Target, Gp38: MSEIKNGGPAFPGEKDVLHIDSLGYERGTKRVAVSGMTLRDYFAAKAMQGLCANNGYNQHSPATLANEAYGMADAMLKAREA

Starting design, a 78-residue minibinder: MSKLEKLEREGEKLAEAIVAFGKELRRKGFSVDMVINAALPAMQAWLEVYREENGASRADIDREFAKQSRKITKAIRS

The site on Gp38 is mostly helical, with nonpolar residues such as F43, A47, L51, M72 and M76, charged ones such as K46, E68 and R80, and loops carrying F11, N54 and H60. The binder meets it with helix 1, helix 2 and the loop between them. Nothing here is measured: every structure and outcome is computed. Each trial mutates the best design so far and is compared with it.

What does L25K/M34V/A39D do to the starting design?

Result: It is predicted to bind far worse, and no reliable complex emerges. Originally, binder L25 in helix 1 rests on target E68, while in helix 2 M34 lies against target L51, N54, N55 and H60, and A39 against target M72. A charge beside M72 or a shorter side chain at 34 could be costly, but the three effects cannot be separated.

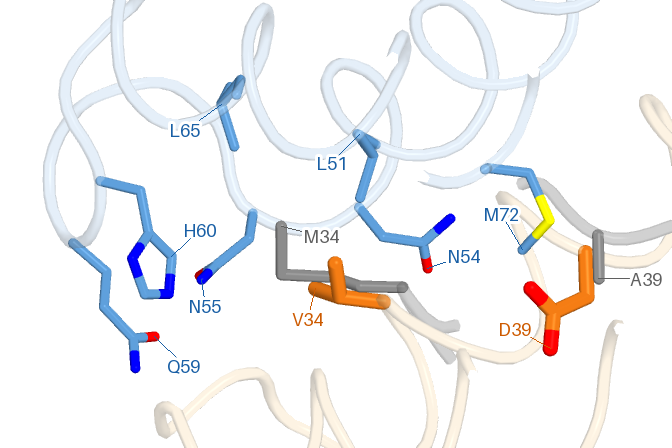
M34V and A39D near target L51, N54, H60 and M72, with old side chains gray, new ones orange and target residues blue. Dashes in these pictures mark polar contacts in a single prediction; the description keeps to bonds found in a majority of the models.

How does A45E, in helix 2, fare?

Result: The calculation strongly disfavors it and finds no dependable pose. Binder A45 sits against the rings of target Y42 and F43. Glutamate probably brings too much bulk and charge to that aromatic surface.

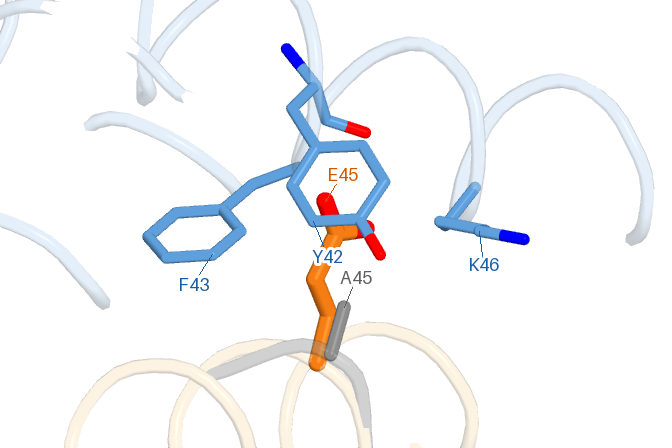
A45E, laid onto the earlier design's pose, with target Y42, F43 and K46.

What happens with D33N/A38M/W46Y, all in helix 2?

Result: This design is predicted to bind better and becomes the best so far. Binder M38 keeps the alanine's contacts with target A47, L51 and M72 and also reaches E68. Binder Y46 lies on target F43, M76 and R80 as the tryptophan did, without its hydrogen bond to the M76 backbone. Binder D33 only grazed target N54, and N33 has no lasting contact.

Elsewhere, binder I18 gains target M72, while binder A17 loses target A75 and binder M34 loses target L51 and N54. No single mutation can be credited, and all three are carried forward.

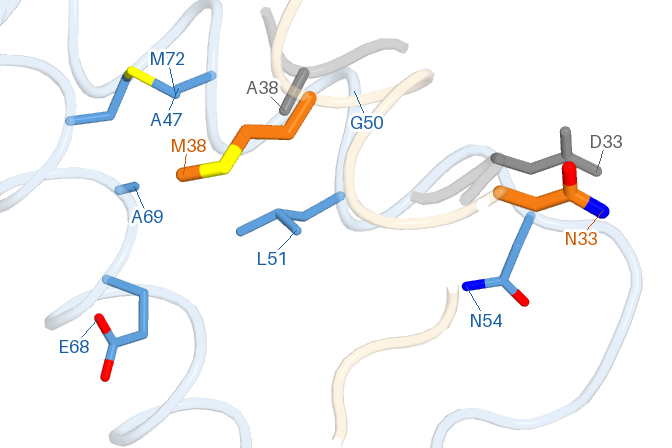
A38M and D33N with target A47, L51, N54, E68 and M72.

What about A42K, in the middle of helix 2?

Result: Binding is far less likely, by the model, which cannot place the binder with confidence. Binder A42 rests on target M76, in the nonpolar heart of the site. A long, charged lysine probably finds neither room nor enough water there.

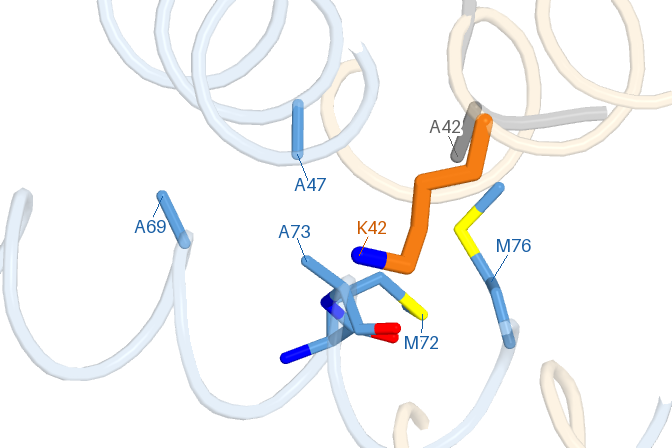
A42K, laid onto the earlier design's pose, with target A47, M72 and M76.

How does E48L, further along helix 2, compare?

Result: Predicted binding is about the same, and the mutation is not kept. Binder E48 has no persistent partner on the target, and leucine only brushes target F11 and Y42. Binder M38 also picks up target A69. Position 48 seems too peripheral for a nonpolar side chain to bury much surface.

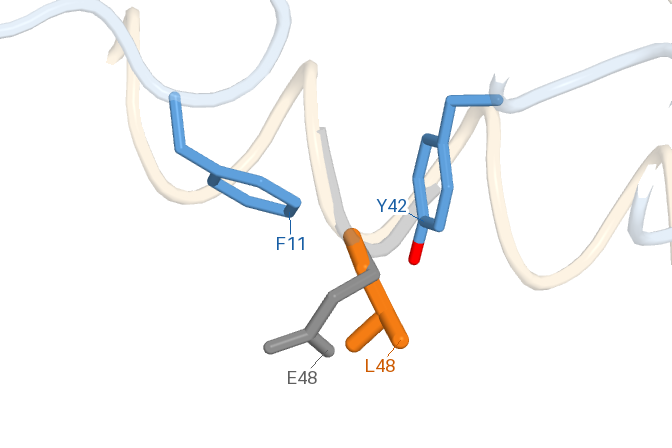
E48L with target F11 and Y42.

What does the model make of A42Y?

Result: The variant is strongly disfavored by the calculation, with no trustworthy pose. Tyrosine replaces the binder alanine's small contact with target M76 with a large, rigid ring. Since it is uncharged, crowding is a likelier explanation than charge.

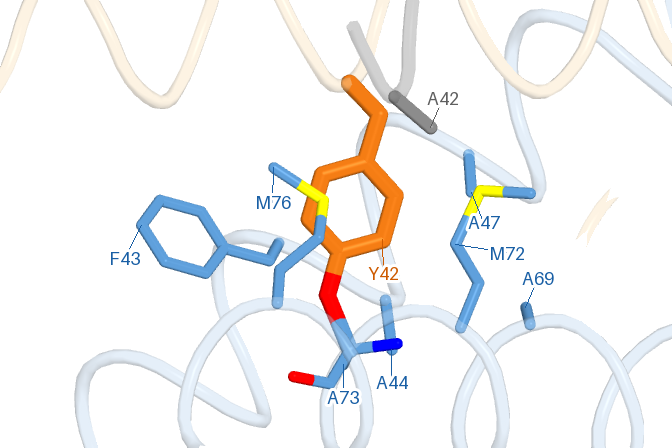
A42Y with target F43, A47, M72 and M76.

What follows from M38A, which restores the starting residue?

Result: The calculation has no real preference, so M38 stays. Binder A38 still touches target A47, L51 and M72, though not E68, and binder M34 regains target L51, N54 and N55. Lost are the contacts of binder I18 with target M72, binder A45 with target K46, and binder E52 with target F11. This suggests that the earlier gain does not depend on methionine at 38.

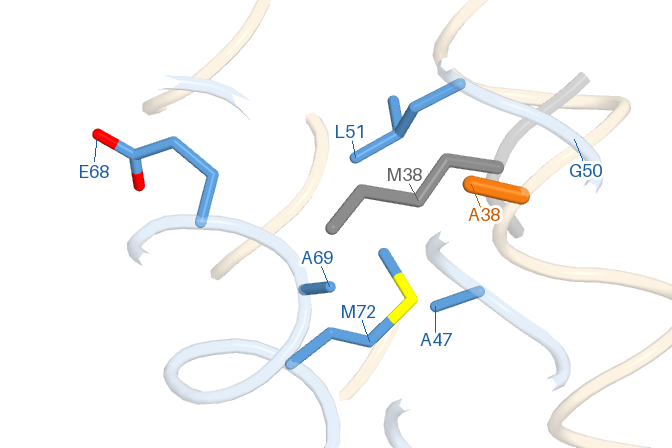
M38A with target A47, L51, E68 and M72.

And if the mutation is E48W?

Result: The design is about as likely to bind as before, by the model, and E48 remains. Like the glutamate, the tryptophan makes no sustained contact with the target, although binder F21 gains target A75. Even a large ring apparently finds little to hold from this position.

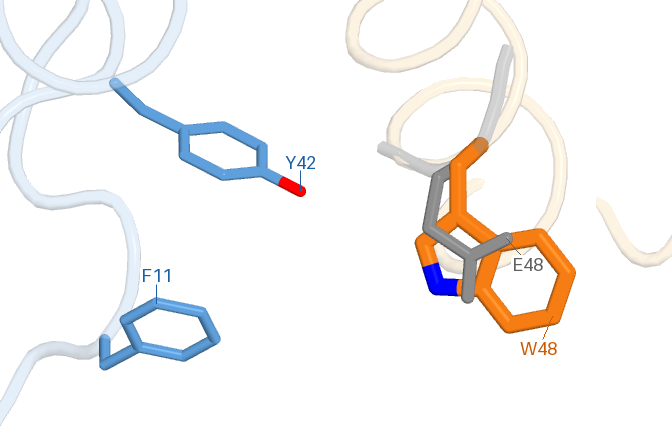
E48W with target F11 and Y42.

Where does M38L leave the design?

Result: It is predicted to bind about equally well and is not adopted. Binder L38 covers target A47, L51 and M72 but drops E68. Binder M34 gains target L51 and N58, binder N37 gains target N54, and binder V49 loses target F43. Alanine, leucine and methionine all seem to satisfy this nonpolar patch, with nearby contacts adjusting.

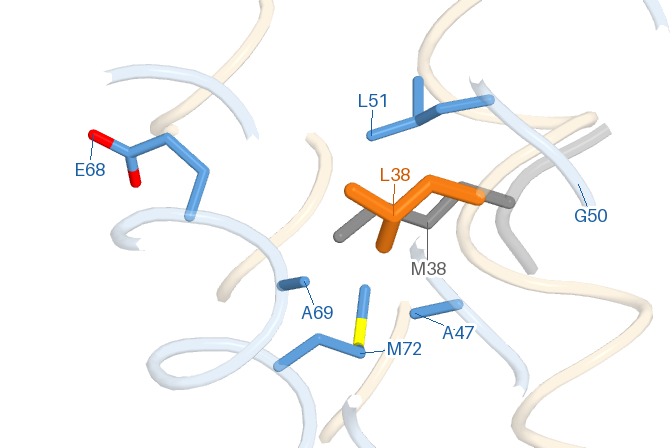
M38L with target A47, L51, E68 and M72.

What is the effect of F21Y, in helix 1?

Result: The calculation neither favors nor disfavors it, so F21 stays. The binder's phenylalanine lies across target E68, G71 and M72. Tyrosine keeps G71 and M72, adds A75 and hydrogen-bonds to E68. The new bond may only repay the cost of taking its polar groups out of water.

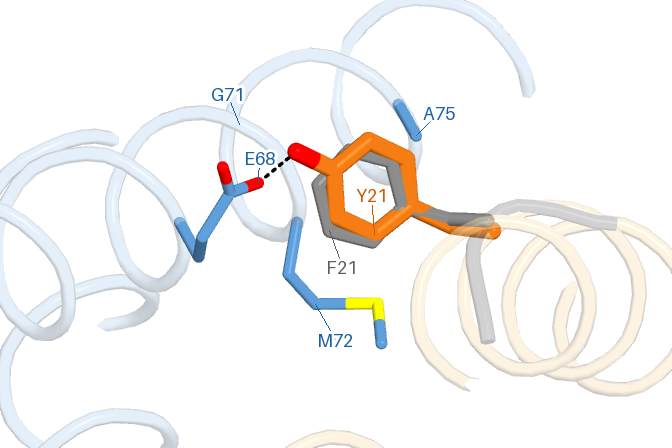
F21Y with target E68, G71, M72 and A75.

How does the design respond to A42M?

Result: It is predicted to bind far worse. Where binder A42 touches target M76, methionine reaches F43, A47 and M72 as well, but binder F21 and M38 both lose target E68. More contacts at one position need not make a better interface. Since even a flexible, nonpolar replacement is disfavored, size is the likeliest common problem at 42.

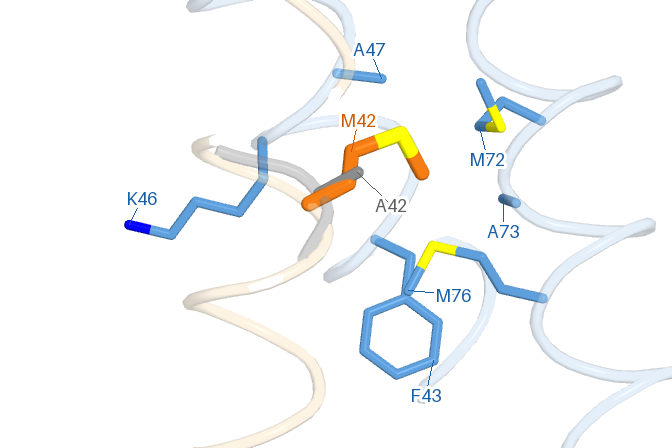
A42M with target F43, A47, M72 and M76.

What comes of K6R, early in helix 1?

Result: Predicted binding is essentially unchanged, and K6 is retained. Neither side chain settles against the target, and the swap preserves the positive charge, so the interface has little reason to respond.

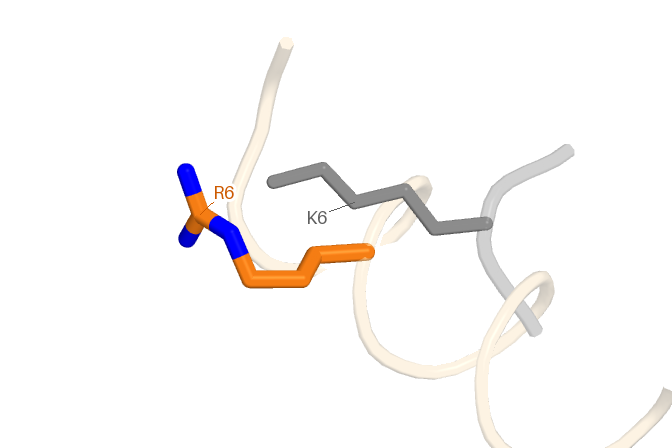
K6R, with no target residue close enough to be drawn.

How about E52Q, in helix 2?

Result: The model finds binding about equally likely, leaving E52 in place. Glutamate and glutamine both lean on target F11. They are similar in shape, so this contact probably makes little use of the charge.

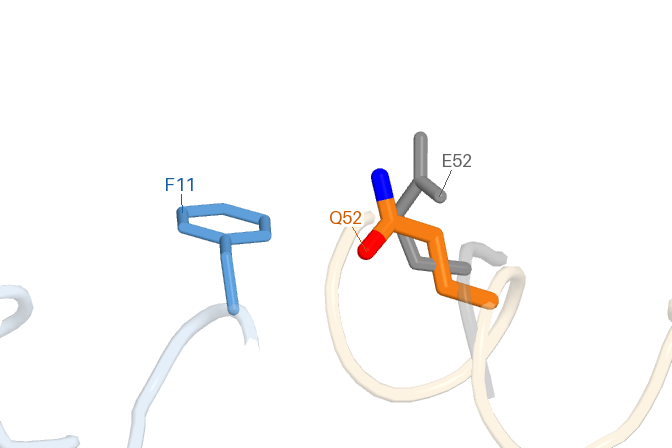
E52Q with target F11.

What happens when K13Y/F30Y/A42E are made together?

Result: The combination is heavily disfavored by the calculation, and the binder's placement becomes uncertain. Beforehand, binder K13 in helix 1 hydrogen-bonds to the backbone of target A82, F30 in the loop lies against target H60, L65 and E68, and A42 meets target M76. A42E is a natural suspect given the other replacements at 42, but this trial neither isolates it nor clears the tyrosines.

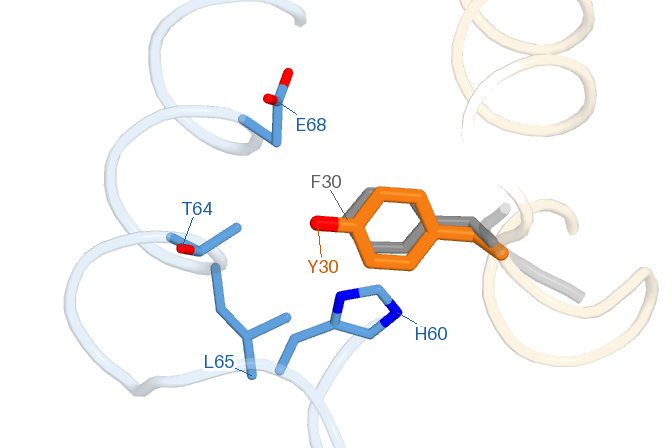
F30Y, laid onto the earlier design's pose, with target H60, T64, L65 and E68.

How does K28Y, at the end of helix 1, turn out?

Result: This variant is much less likely to bind, by the model, and has no convincing pose. Binder K28 forms a salt bridge with target E68, which a neutral tyrosine cannot reproduce. That charge pair may help anchor this end of the interface, though the ring's bulk could also matter.

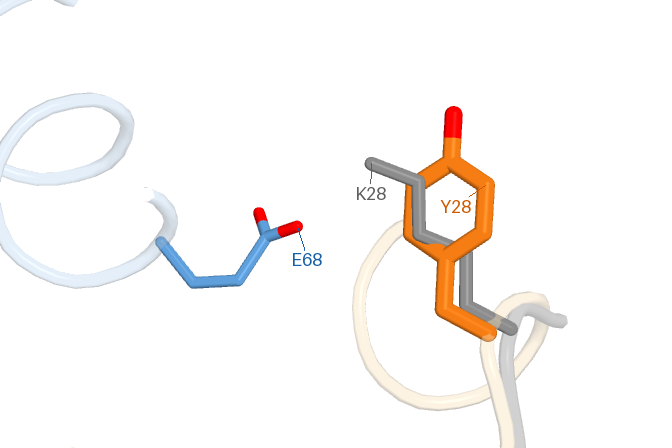
K28Y, laid onto the earlier design's pose, with target E68.

What does F21G/Y46H/E48L bring?

Result: Predicted binding is far worse, with no well-defined complex. Glycine removes the binder ring that covers target E68, G71 and M72, and it tends to destabilize helices. Histidine puts a smaller, more polar ring where binder Y46 meets target F43, M76 and R80. E48L, which replaces a residue with no firm contact, made little difference alone, so suspicion falls on either or both of the others.

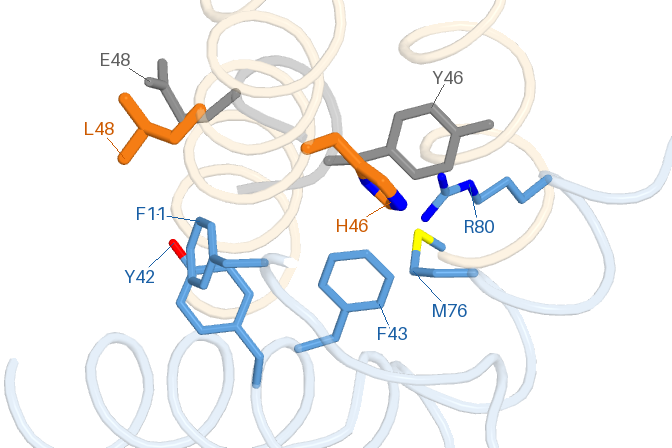
Y46H and E48L with target F11, Y42, F43, M76 and R80.

What does P41T do in helix 2?

Result: It is favored by the calculation and is carried forward. Binder P41 only skims target K46 and G50, whereas threonine settles against both and against Q49. Binder F21 gains target A75, binder M34 target L51, and binder N37 target G50, while binder M38 loses target E68. Proline lacks the backbone NH for a helical hydrogen bond, so replacing it may let helix 2 sit more snugly.

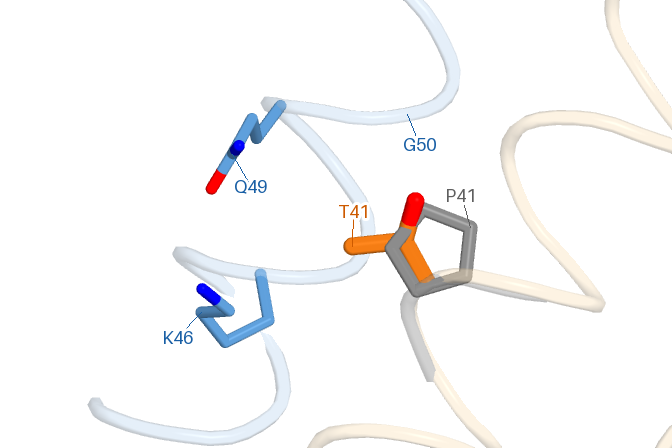
P41T with target K46, Q49 and G50.

What is the outcome of L14A, in helix 1?

Result: The design is predicted to bind better, and the mutation is kept. Binder L14 rests on target M76, while alanine merely grazes target A79. Binder I18 now reaches target M76 and binder A42 reaches target M72, although binder F21 loses target A75. Trimming the leucine may let its neighbors fit more closely around the target's methionines.

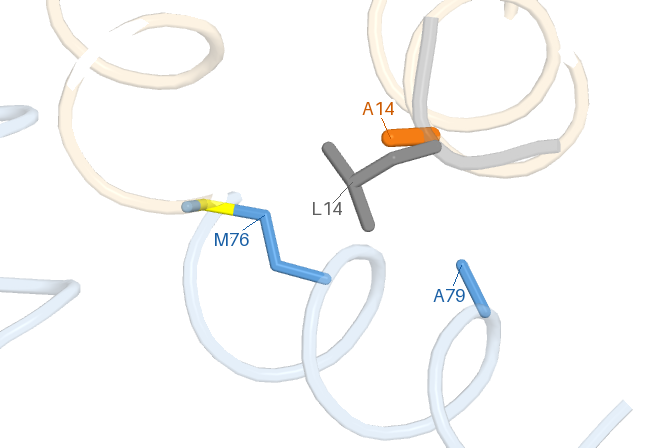
L14A with target M76 and A79.

The best design overall carries L14A/D33N/A38M/P41T/W46Y. It is predicted to bind far better than the start, and its modelled interface is confident.

Final design: MSKLEKLEREGEKAAEAIVAFGKELRRKGFSVNMVINMALTAMQAYLEVYREENGASRADIDREFAKQSRKITKAIRS

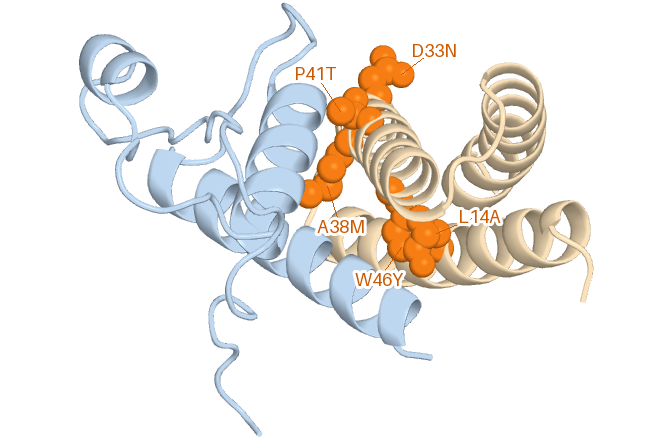
The whole final complex, with the target pale blue, the binder pale orange and the side chains that differ from the start as orange spheres.

The predictions favor a close, largely nonpolar fit around target M72 and M76. Binder I18 and A42 touch both, F21 lays a ring over target E68, G71 and M72, and Y46 lies on target M76 and R80, hydrogen-bonding to the R80 backbone. Alanine is preferred at binder 42 over every replacement tried, at 45 over glutamate, and at 14 over leucine. Threonine is preferred to proline at 41, facing target K46 and G50. Binder 38 accepts alanine, leucine or methionine, and 21 accepts phenylalanine or tyrosine.

Around this core, binder F30 and M34 cover target L51 and H60, and binder V49 meets target F11, L39, Y42 and F43. Polar links line the rim: binder K28 pairs with target E68 and binder E53 with target R80, while binder N37 hydrogen-bonds to target N54 and binder K13 to the backbone of target A79 and A82. Of these, only K28 is tested alone, and the calculation strongly prefers it to tyrosine.

The predictions argue against added bulk at binder 42, a large charged residue at 45, and giving up the salt bridge at 28. They show little to gain from the changes tried at the outlying binder positions 6, 48 and 52.